Single-residue edits to a minibinder against a Hyphomicrobium GIY-YIG domain-containing protein

The target is a GIY-YIG domain-containing protein from Hyphomicrobium.

Target sequence: MLSVPELFRRASIEMRGPVPWGSPVNDTSSGVYVIALAETAANFTQNLSEDQLKRWNADQEIIYIGRATRLRKRIAQFYRHEYGRSSPHRGGQDIKLLTGLTQLYWGDATDFANAEKTMIDAFRNEVGALPFGNRMRSAQKRALSN

Starting binder sequence: MTEDERLEIFMKEFVAYLKKKGIEGFEDIEEMRAYAKKEGFNLSDYGLPDDEDTYIDVYDYFIDEAER

Predicted starting complex, target first:
């Protein structure tokens, strides 16, 4: 299992949190945020389809890694997004199908795109897959096919 | 009209334009952002912040629509 503190250490970012899902984040800086499971006994996957279950990583607490120009605003967008809507923060919406407690960590980074990439790459190298809520972007897909 | 609703309008209009032009993909978000500005699709005209967070939403919407 790759832990959230280890993920932040590998990106050289000071970890803040965790706070429960839905908690306001009072940080207006740029940076990264990480969503993780907050409990071990819940039946998180009971609402997932067969195709969604294929993306579930057994024994991993980390379910989403994101970046933001404005952490407070972006995280609030994620909190208010309704499953199936085109915006805001549609990316990662499948984590809202999970049943159980989740929590959020964040950290400041001026080069937040590179910080996010570093974290996603660290997770992929350790686990062999993306976090459940993350999707492969075009540039990453093209690089893999070459 | 809320910021979220304005973003939905922007995304639908821009993606409809991309479909009309026969554009099926971009190398990355920055290529898409540059193209939108070049073609006159400015987030500020919709009262939206002209930042990467907003373009992440536009890009993800475009990718989903292109796969449909």
């Amino acid at each position: 299992m790759l832990s959230v503190p280890e993920l932040f250490r590998r990106a050289s970012i000071e970890m803040r949190g965790p706070v429960p899902w839905g908690s306001p984040v009072n940080d207006t800086s740029s940076g990264v945020y990480v969503i993780a499971l907050a409990e071990t006994a819940a039946n998180f996957t009971q609402n997932l389809s067969e195709d969604q279950l294929k993306r579930w990583n057994a024994d991993q607490e980390i379910i989403y890694i994101g970046r933001a120009t404005r952490l407070r605003k972006r995280i609030a967008q994620f909190y208010r997004h309704e499953y199936g809507r085109s915006s805001p923060h549609r990316g990662g919406q499948d984590i809202k199908l999970l049943t159980g407690l989740t929590q959020l960590y964040w950290g400041d980074a001026t080069d937040f795109a590179n910080a996010e990439k570093t974290m996603i790459d660290a997770f992929r190298n350790e686990v062999g897959a993306l976090p459940f809520g993350n999707r492969m972007r075009s540039a990453q897909k093209r690089a893999l096919s070459n | 009209m809320t910021e979220d609703e304005r973003l939905e309008i922007f995304m639908k209009e821009f993606v409809a334009y991309l479909k009309k032009k026969g554009i099926e993909g971009f190398e990355d978000i920055e290529e898409m952002r540059a193209y939108a500005k070049k073609e006159g699709f400015n987030l500020s005209d919709y009262g939206l912040p002209d930042d990467e967070d907003t373009y992440i939403d536009v890009y993800d919407y475009f990718i989903d629509e292109a796969e449909r």

All structures and binding changes described here are computational predictions, not measurements.

The first mutant carries D53Q, in helix 3 of the binder. Asp53 rests against target Ala68, Thr69 and Arg74, and hydrogen-bonds to the Thr69 side chain and the backbone of Thr69 and Arg70. In silico, the mutant underperforms the starting design by a wide margin. It cannot be placed reliably on the target, so its contacts are unknown. Glutamine is longer than aspartate and uncharged, which probably suits neither the spacing of these hydrogen bonds nor the surrounding arginines.

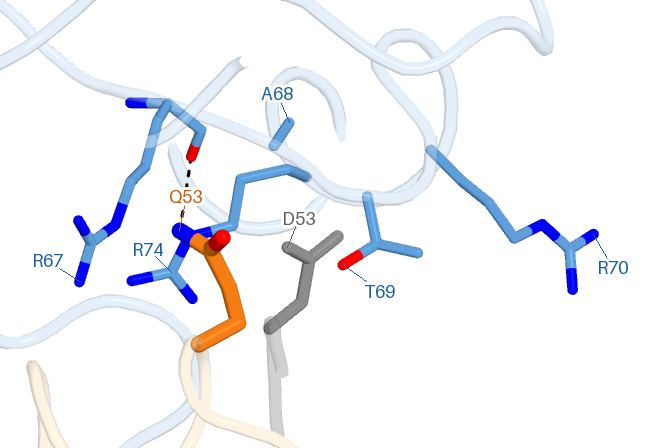
Close-up of D53Q, with the old side chain in gray, the new one in orange, and target Arg67, Ala68, Thr69, Arg70 and Arg74 in blue. Dashes in these pictures mark polar contacts in a single prediction; the text goes by what most predictions agree on, which may be fewer bonds.

D53H replaces the same aspartate, and its hydrogen bonds to target Thr69 and Arg70, with an imidazole ring. This mutant underperforms the starting design, which remains the running best. No dependable arrangement of the complex emerges. A bulky, mostly neutral ring is presumably a poor substitute for a compact carboxylate against this target loop.

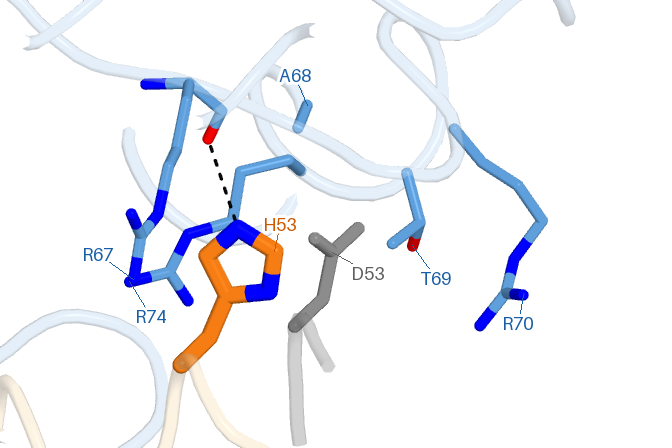
The D53H edit beside target Ala68, Thr69, Arg70 and Arg74.

One turn along helix 3, D57V changes an aspartate that forms a salt bridge with target Arg74, lies against Pro88 and hydrogen-bonds to the backbone of His89. The valine mutant underperforms the running best in silico. Its position on the target is uncertain, but a plausible cause is that a branched, nonpolar side chain offers no hydrogen bond to the exposed backbone of the target loop.

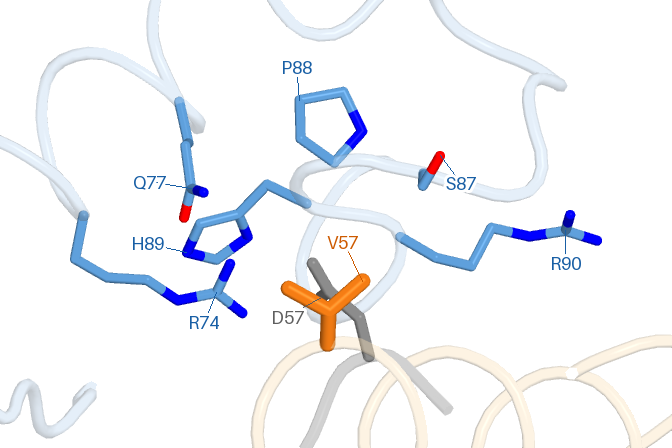
D57V, shown with target Arg74, Gln77, Pro88 and His89.

I56L exchanges the helix 3 isoleucine that leans on target Arg67 for its isomer. The mutant performs about as well as the running best and is not retained. Leu56 only grazes target Arg67, Arg74 and Arg137. Elsewhere, binder Glu8 gains a salt bridge with target Arg85, while binder Arg68 comes near the like-charged target Arg90. These small gains and losses may offset one another.

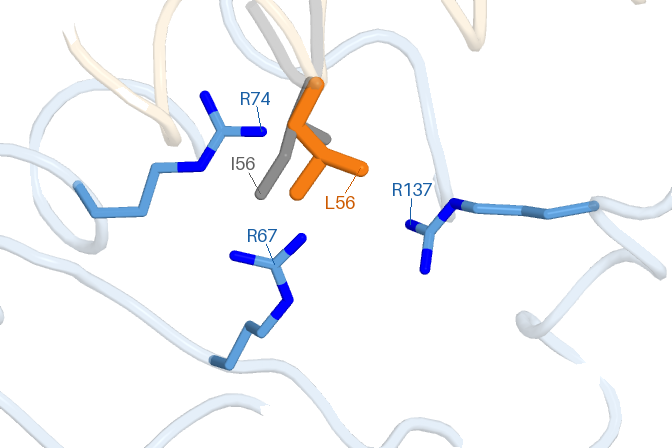
The I56L site with target Arg67, Arg74 and Arg137.

With D57N, an amide replaces the binder carboxylate that pairs with target Arg74 and contacts Pro88 and the His89 backbone. The mutant outperforms the starting design in silico and becomes the running best. Asn57 gives up the salt bridge but hydrogen-bonds to the backbone of target Ser86, His89 and Arg90, and sits against Ser87 and Pro88. Binder helix 1 also gains contacts: Asp4 makes a backbone hydrogen bond with target Ser87, Glu8 pairs with target Arg85, and Met11 reaches target Ser87. Asparagine keeps the size of aspartate while both donating and accepting hydrogen bonds, which likely matches this loop better.

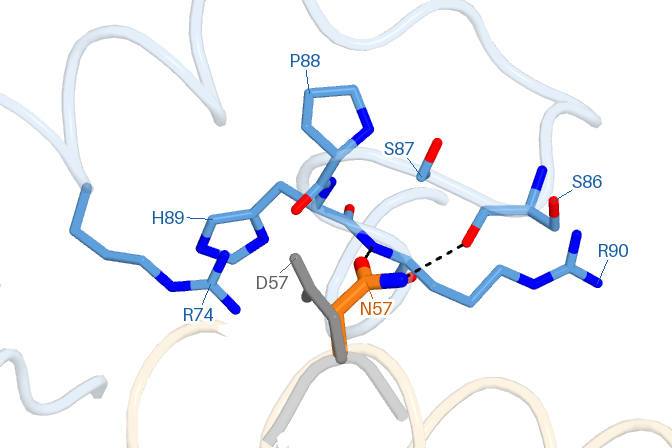
D57N alongside target Arg74 and the loop from Ser86 to Arg90.

On the D57N background, M11R alters the helix 1 methionine that lies against target Ser86 and Ser87. The mutant greatly underperforms the running best and yields no trustworthy model of the complex. Charge repulsion is a reasonable explanation, since the two serines belong to a target loop that also carries Arg85 and Arg90.

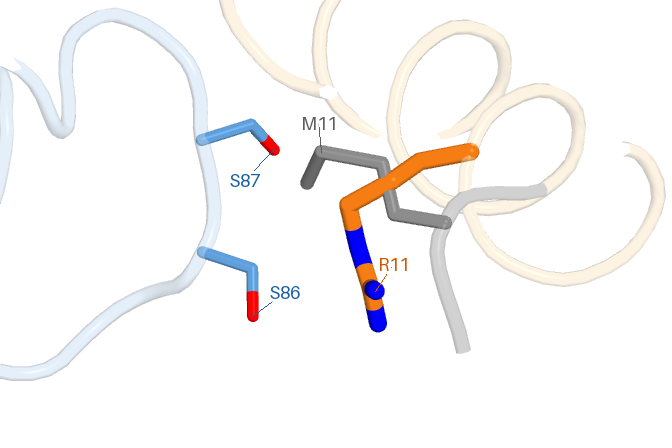
The M11R edit next to target Ser86 and Ser87.

D60L puts leucine in place of a helix 3 aspartate that, in the running best, touches target Arg90 and Gly91 and forms a salt bridge with Arg137. In silico it underperforms severely. The new contacts cannot be assigned with confidence. Leucine cannot keep the ion pair, and probably leaves a hydrophobic group among arginines that favor an acidic partner.

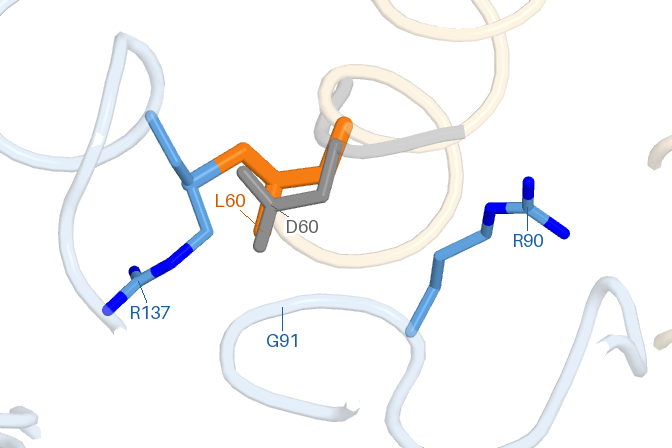
D60L with target Arg90, Gly91 and Arg137.

I56W installs an indole where binder Ile56 meets target Arg67. The tryptophan mutant underperforms the running best by a large margin. Trp56 still lies against Arg67, so the contacts alone do not explain the drop. The ring may be too large to fit without disturbing how helix 3 sits on the target.

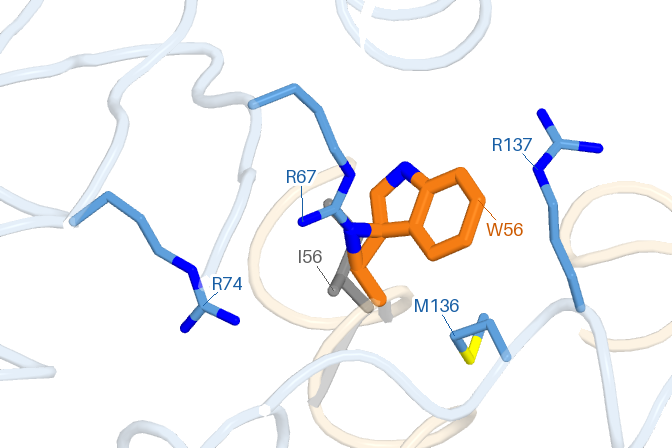
I56W among target Arg67, Arg74, Met136 and Arg137.

In a binder loop, G25Y adds a side chain to a glycine that only brushes target Arg142 and Ala143. The computed result is essentially unchanged, and the running best keeps its glycine. Tyr25 does settle against target Ser138 and Arg142. This added contact may be too peripheral to matter, or may be offset by the loss of glycine's backbone freedom.

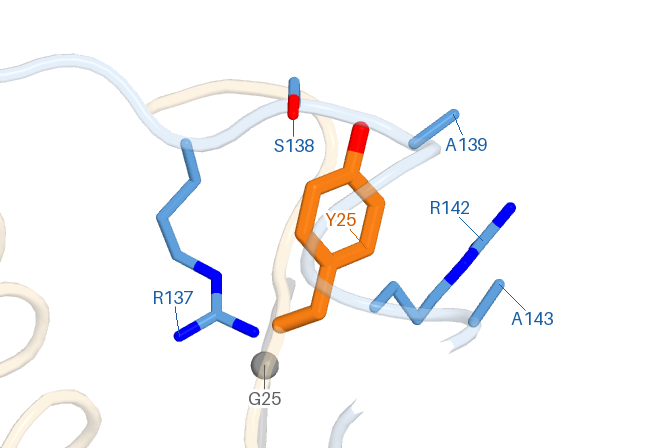
The G25Y edit near target Ser138, Arg142 and Ala143.

Y61F removes the hydroxyl from a helix 3 tyrosine that rests on target Ser86. This mutant roughly matches the running best in silico and is not carried forward. Phe61 keeps the Ser86 contact and also touches target Arg90, suggesting that the ring supplies the packing and the hydroxyl adds little.

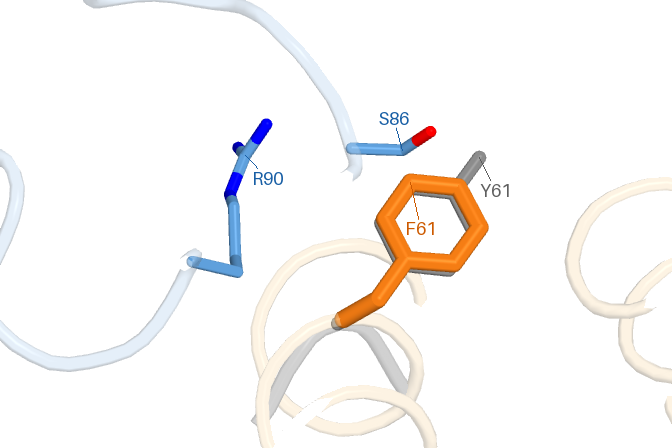
Y61F, shown with target Ser86 and Arg90.

M11Q substitutes a neutral amide of similar length for the binder methionine adjoining target Ser86 and Ser87. The mutant outperforms the running best in silico, so M11Q+D57N is carried forward. Gln11 hydrogen-bonds to both the backbone and the side chain of target Ser86, although binder Asn57 loses its contact with target Ser87. The gain probably comes from giving a polar loop a hydrogen-bonding partner without the positive charge that arginine brings.

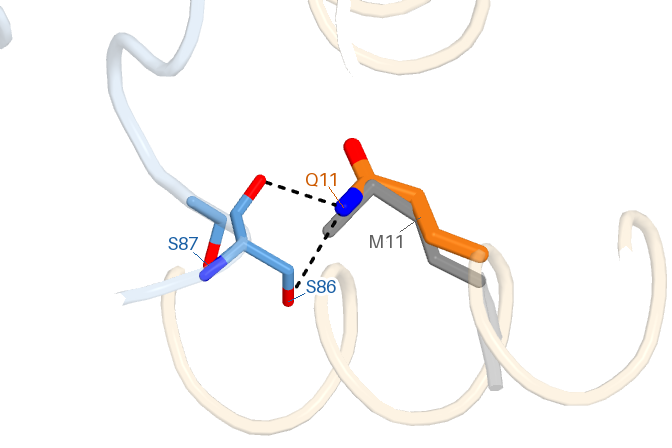
The M11Q edit beside target Ser86 and Ser87.

I56Y places a phenol ring at the helix 3 position where isoleucine contacts target Arg67. Compared with the running best, the mutant underperforms. Tyr56 retains the same partner, and the contacts again offer no clear cause. With leucine tolerated and both aromatic residues disfavored, the site appears to prefer a medium-sized aliphatic side chain.

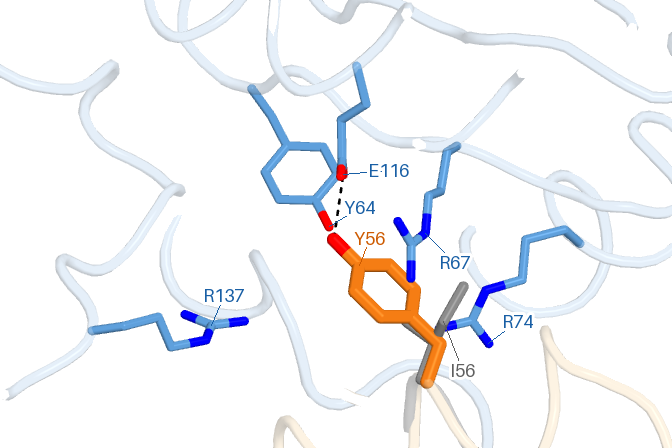
I56Y with target Tyr64, Arg67, Arg74, Glu116 and Arg137.

D53K reverses the charge of the binder aspartate that hydrogen-bonds to target Thr69 and Arg70 and lies against Ala68 and Arg74. The mutant underperforms heavily in silico, and no reliable binding geometry is found. The lysine side chain cannot accept hydrogen bonds and is likely repelled by the nearby target arginines. Together with the glutamine and histidine results, this points to a need for a short acidic residue.

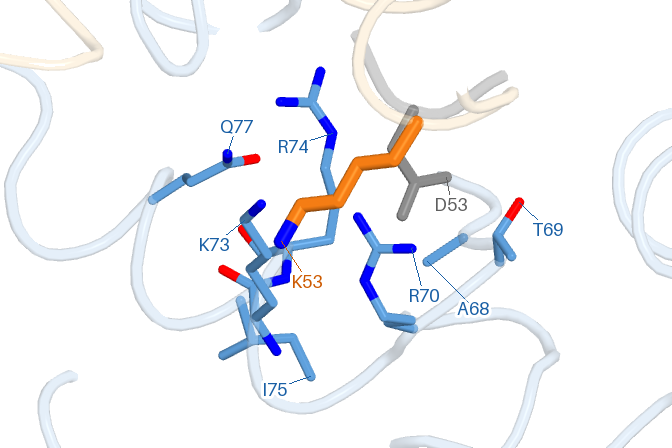
The D53K mutant laid onto the earlier design's pose, with target Ala68, Thr69, Arg70, Lys73 and Arg74.

N57H changes the binder asparagine that touches target Pro88 and hydrogen-bonds to the backbone of Ser86, His89 and Arg90. The histidine mutant underperforms the running best by a wide margin. Its placement is too uncertain to give contacts. Although histidine can form hydrogen bonds, its larger ring probably cannot present them in the geometry of the small amide.

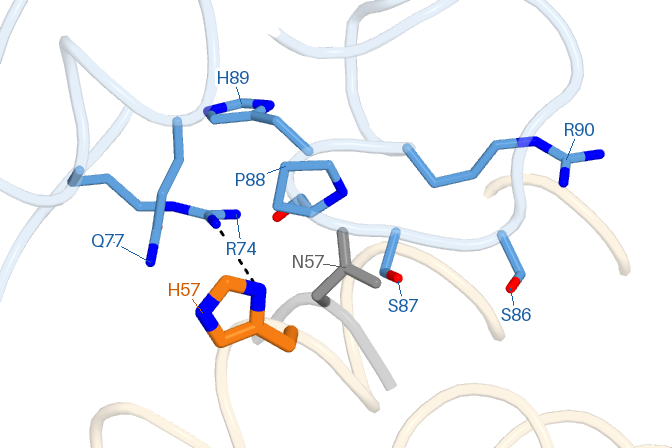
N57H beside target Arg74, Gln77 and the loop from Ser86 to Arg90.

N57M trades the same asparagine, with its hydrogen bonds to the target loop backbone, for a flexible nonpolar chain. In silico, this mutant underperforms the running best. Met57 keeps only the contact with target Pro88. Binder Gln11 gains packing against target Ser86, and binder Asp53 and Asp60 gain salt bridges with target Arg70 and Arg74, respectively. Meanwhile, binder Glu3 loses its salt bridge with target Lys73, and binder Asp4 loses its contacts with target Ser87 and Pro88. The new ion pairs apparently do not make up for the lost hold on the loop, in line with the valine result.

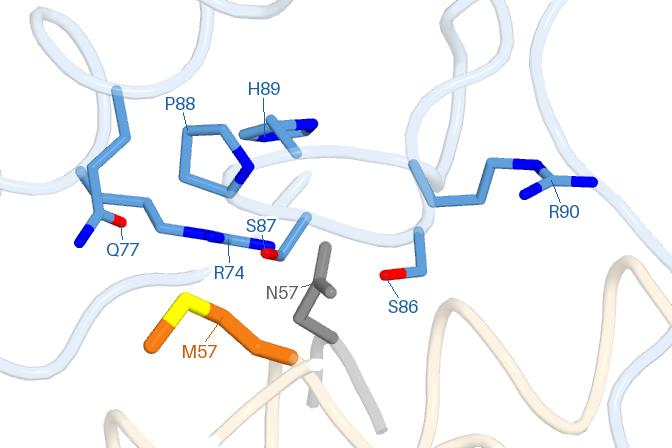
The N57M edit with target Arg74, Ser86, Pro88, His89 and Arg90.

Y59M replaces the helix 3 tyrosine that lies against target Arg137. The mutant greatly outperforms the running best in silico and takes its place. Met59 contacts the same arginine, and Ile29, in binder helix 2, now reaches it too. A slimmer, more flexible side chain may let the arginine nestle against both residues, although this modest change in contacts only partly explains so large a gain.

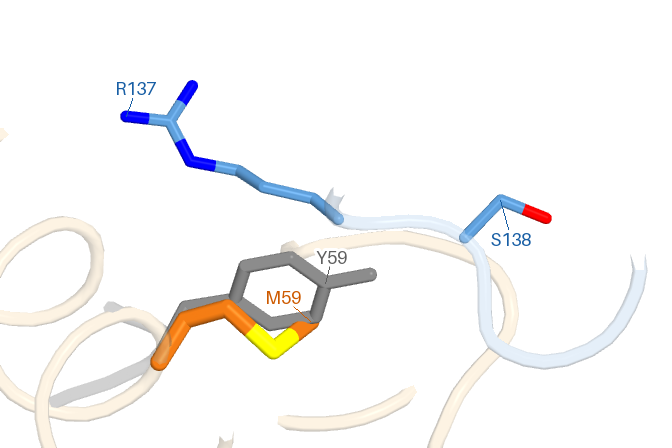
Y59M, shown with target Arg137 and Ser138.

The best design overall is M11Q+D57N+Y59M, which far outperforms the starting binder in silico and has a confidently predicted interface.

Final binder sequence: MTEDERLEIFQKEFVAYLKKKGIEGFEDIEEMRAYAKKEGFNLSDYGLPDDEDTYINVMDYFIDEAER

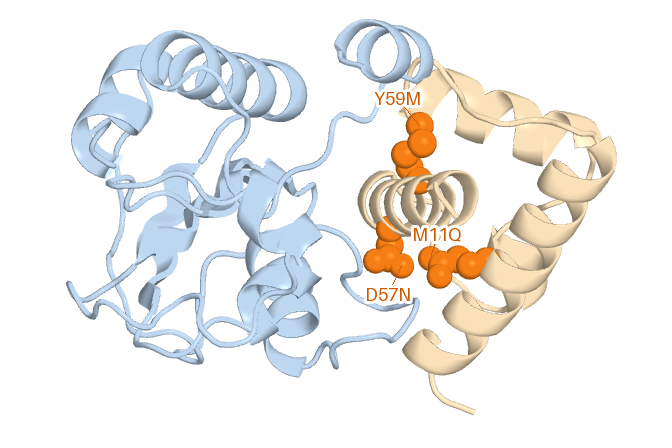
The whole final complex, with the target in pale blue, the binder in pale orange, and the side chains of M11Q+D57N+Y59M as orange spheres.

The predictions favor an acidic binder face for this arginine-rich site, with helix 3 carrying much of the interface. Binder position 53 is best left as aspartate, hydrogen-bonded to target Thr69 and Arg70, and position 60 favors aspartate over leucine opposite target Arg137. Binder Glu3, Asp4, Glu8, Asp51, Glu52 and Asp64 add modelled salt bridges, and binder Phe26 and Glu27 hydrogen-bond to the target stretch from Ser138 to Gln140, though no edit tests these residues.

Against the target loop from Ser86 to Arg90, the predictions favor neutral amides that hydrogen-bond to the backbone: asparagine at binder position 57, even at the cost of a salt bridge, and glutamine at position 11. For packing against target arginines, they favor nonaromatic side chains of moderate size, with isoleucine or leucine at position 56 by Arg67 and methionine at position 59 by Arg137. Binder position 61 accepts tyrosine or phenylalanine, and position 25 glycine or tyrosine. The changes to avoid, by these predictions, are positive charge at positions 11 and 53, loss of the carboxylate at 53 or 60, aromatic bulk at 56, and nonpolar or ring-shaped side chains at 57.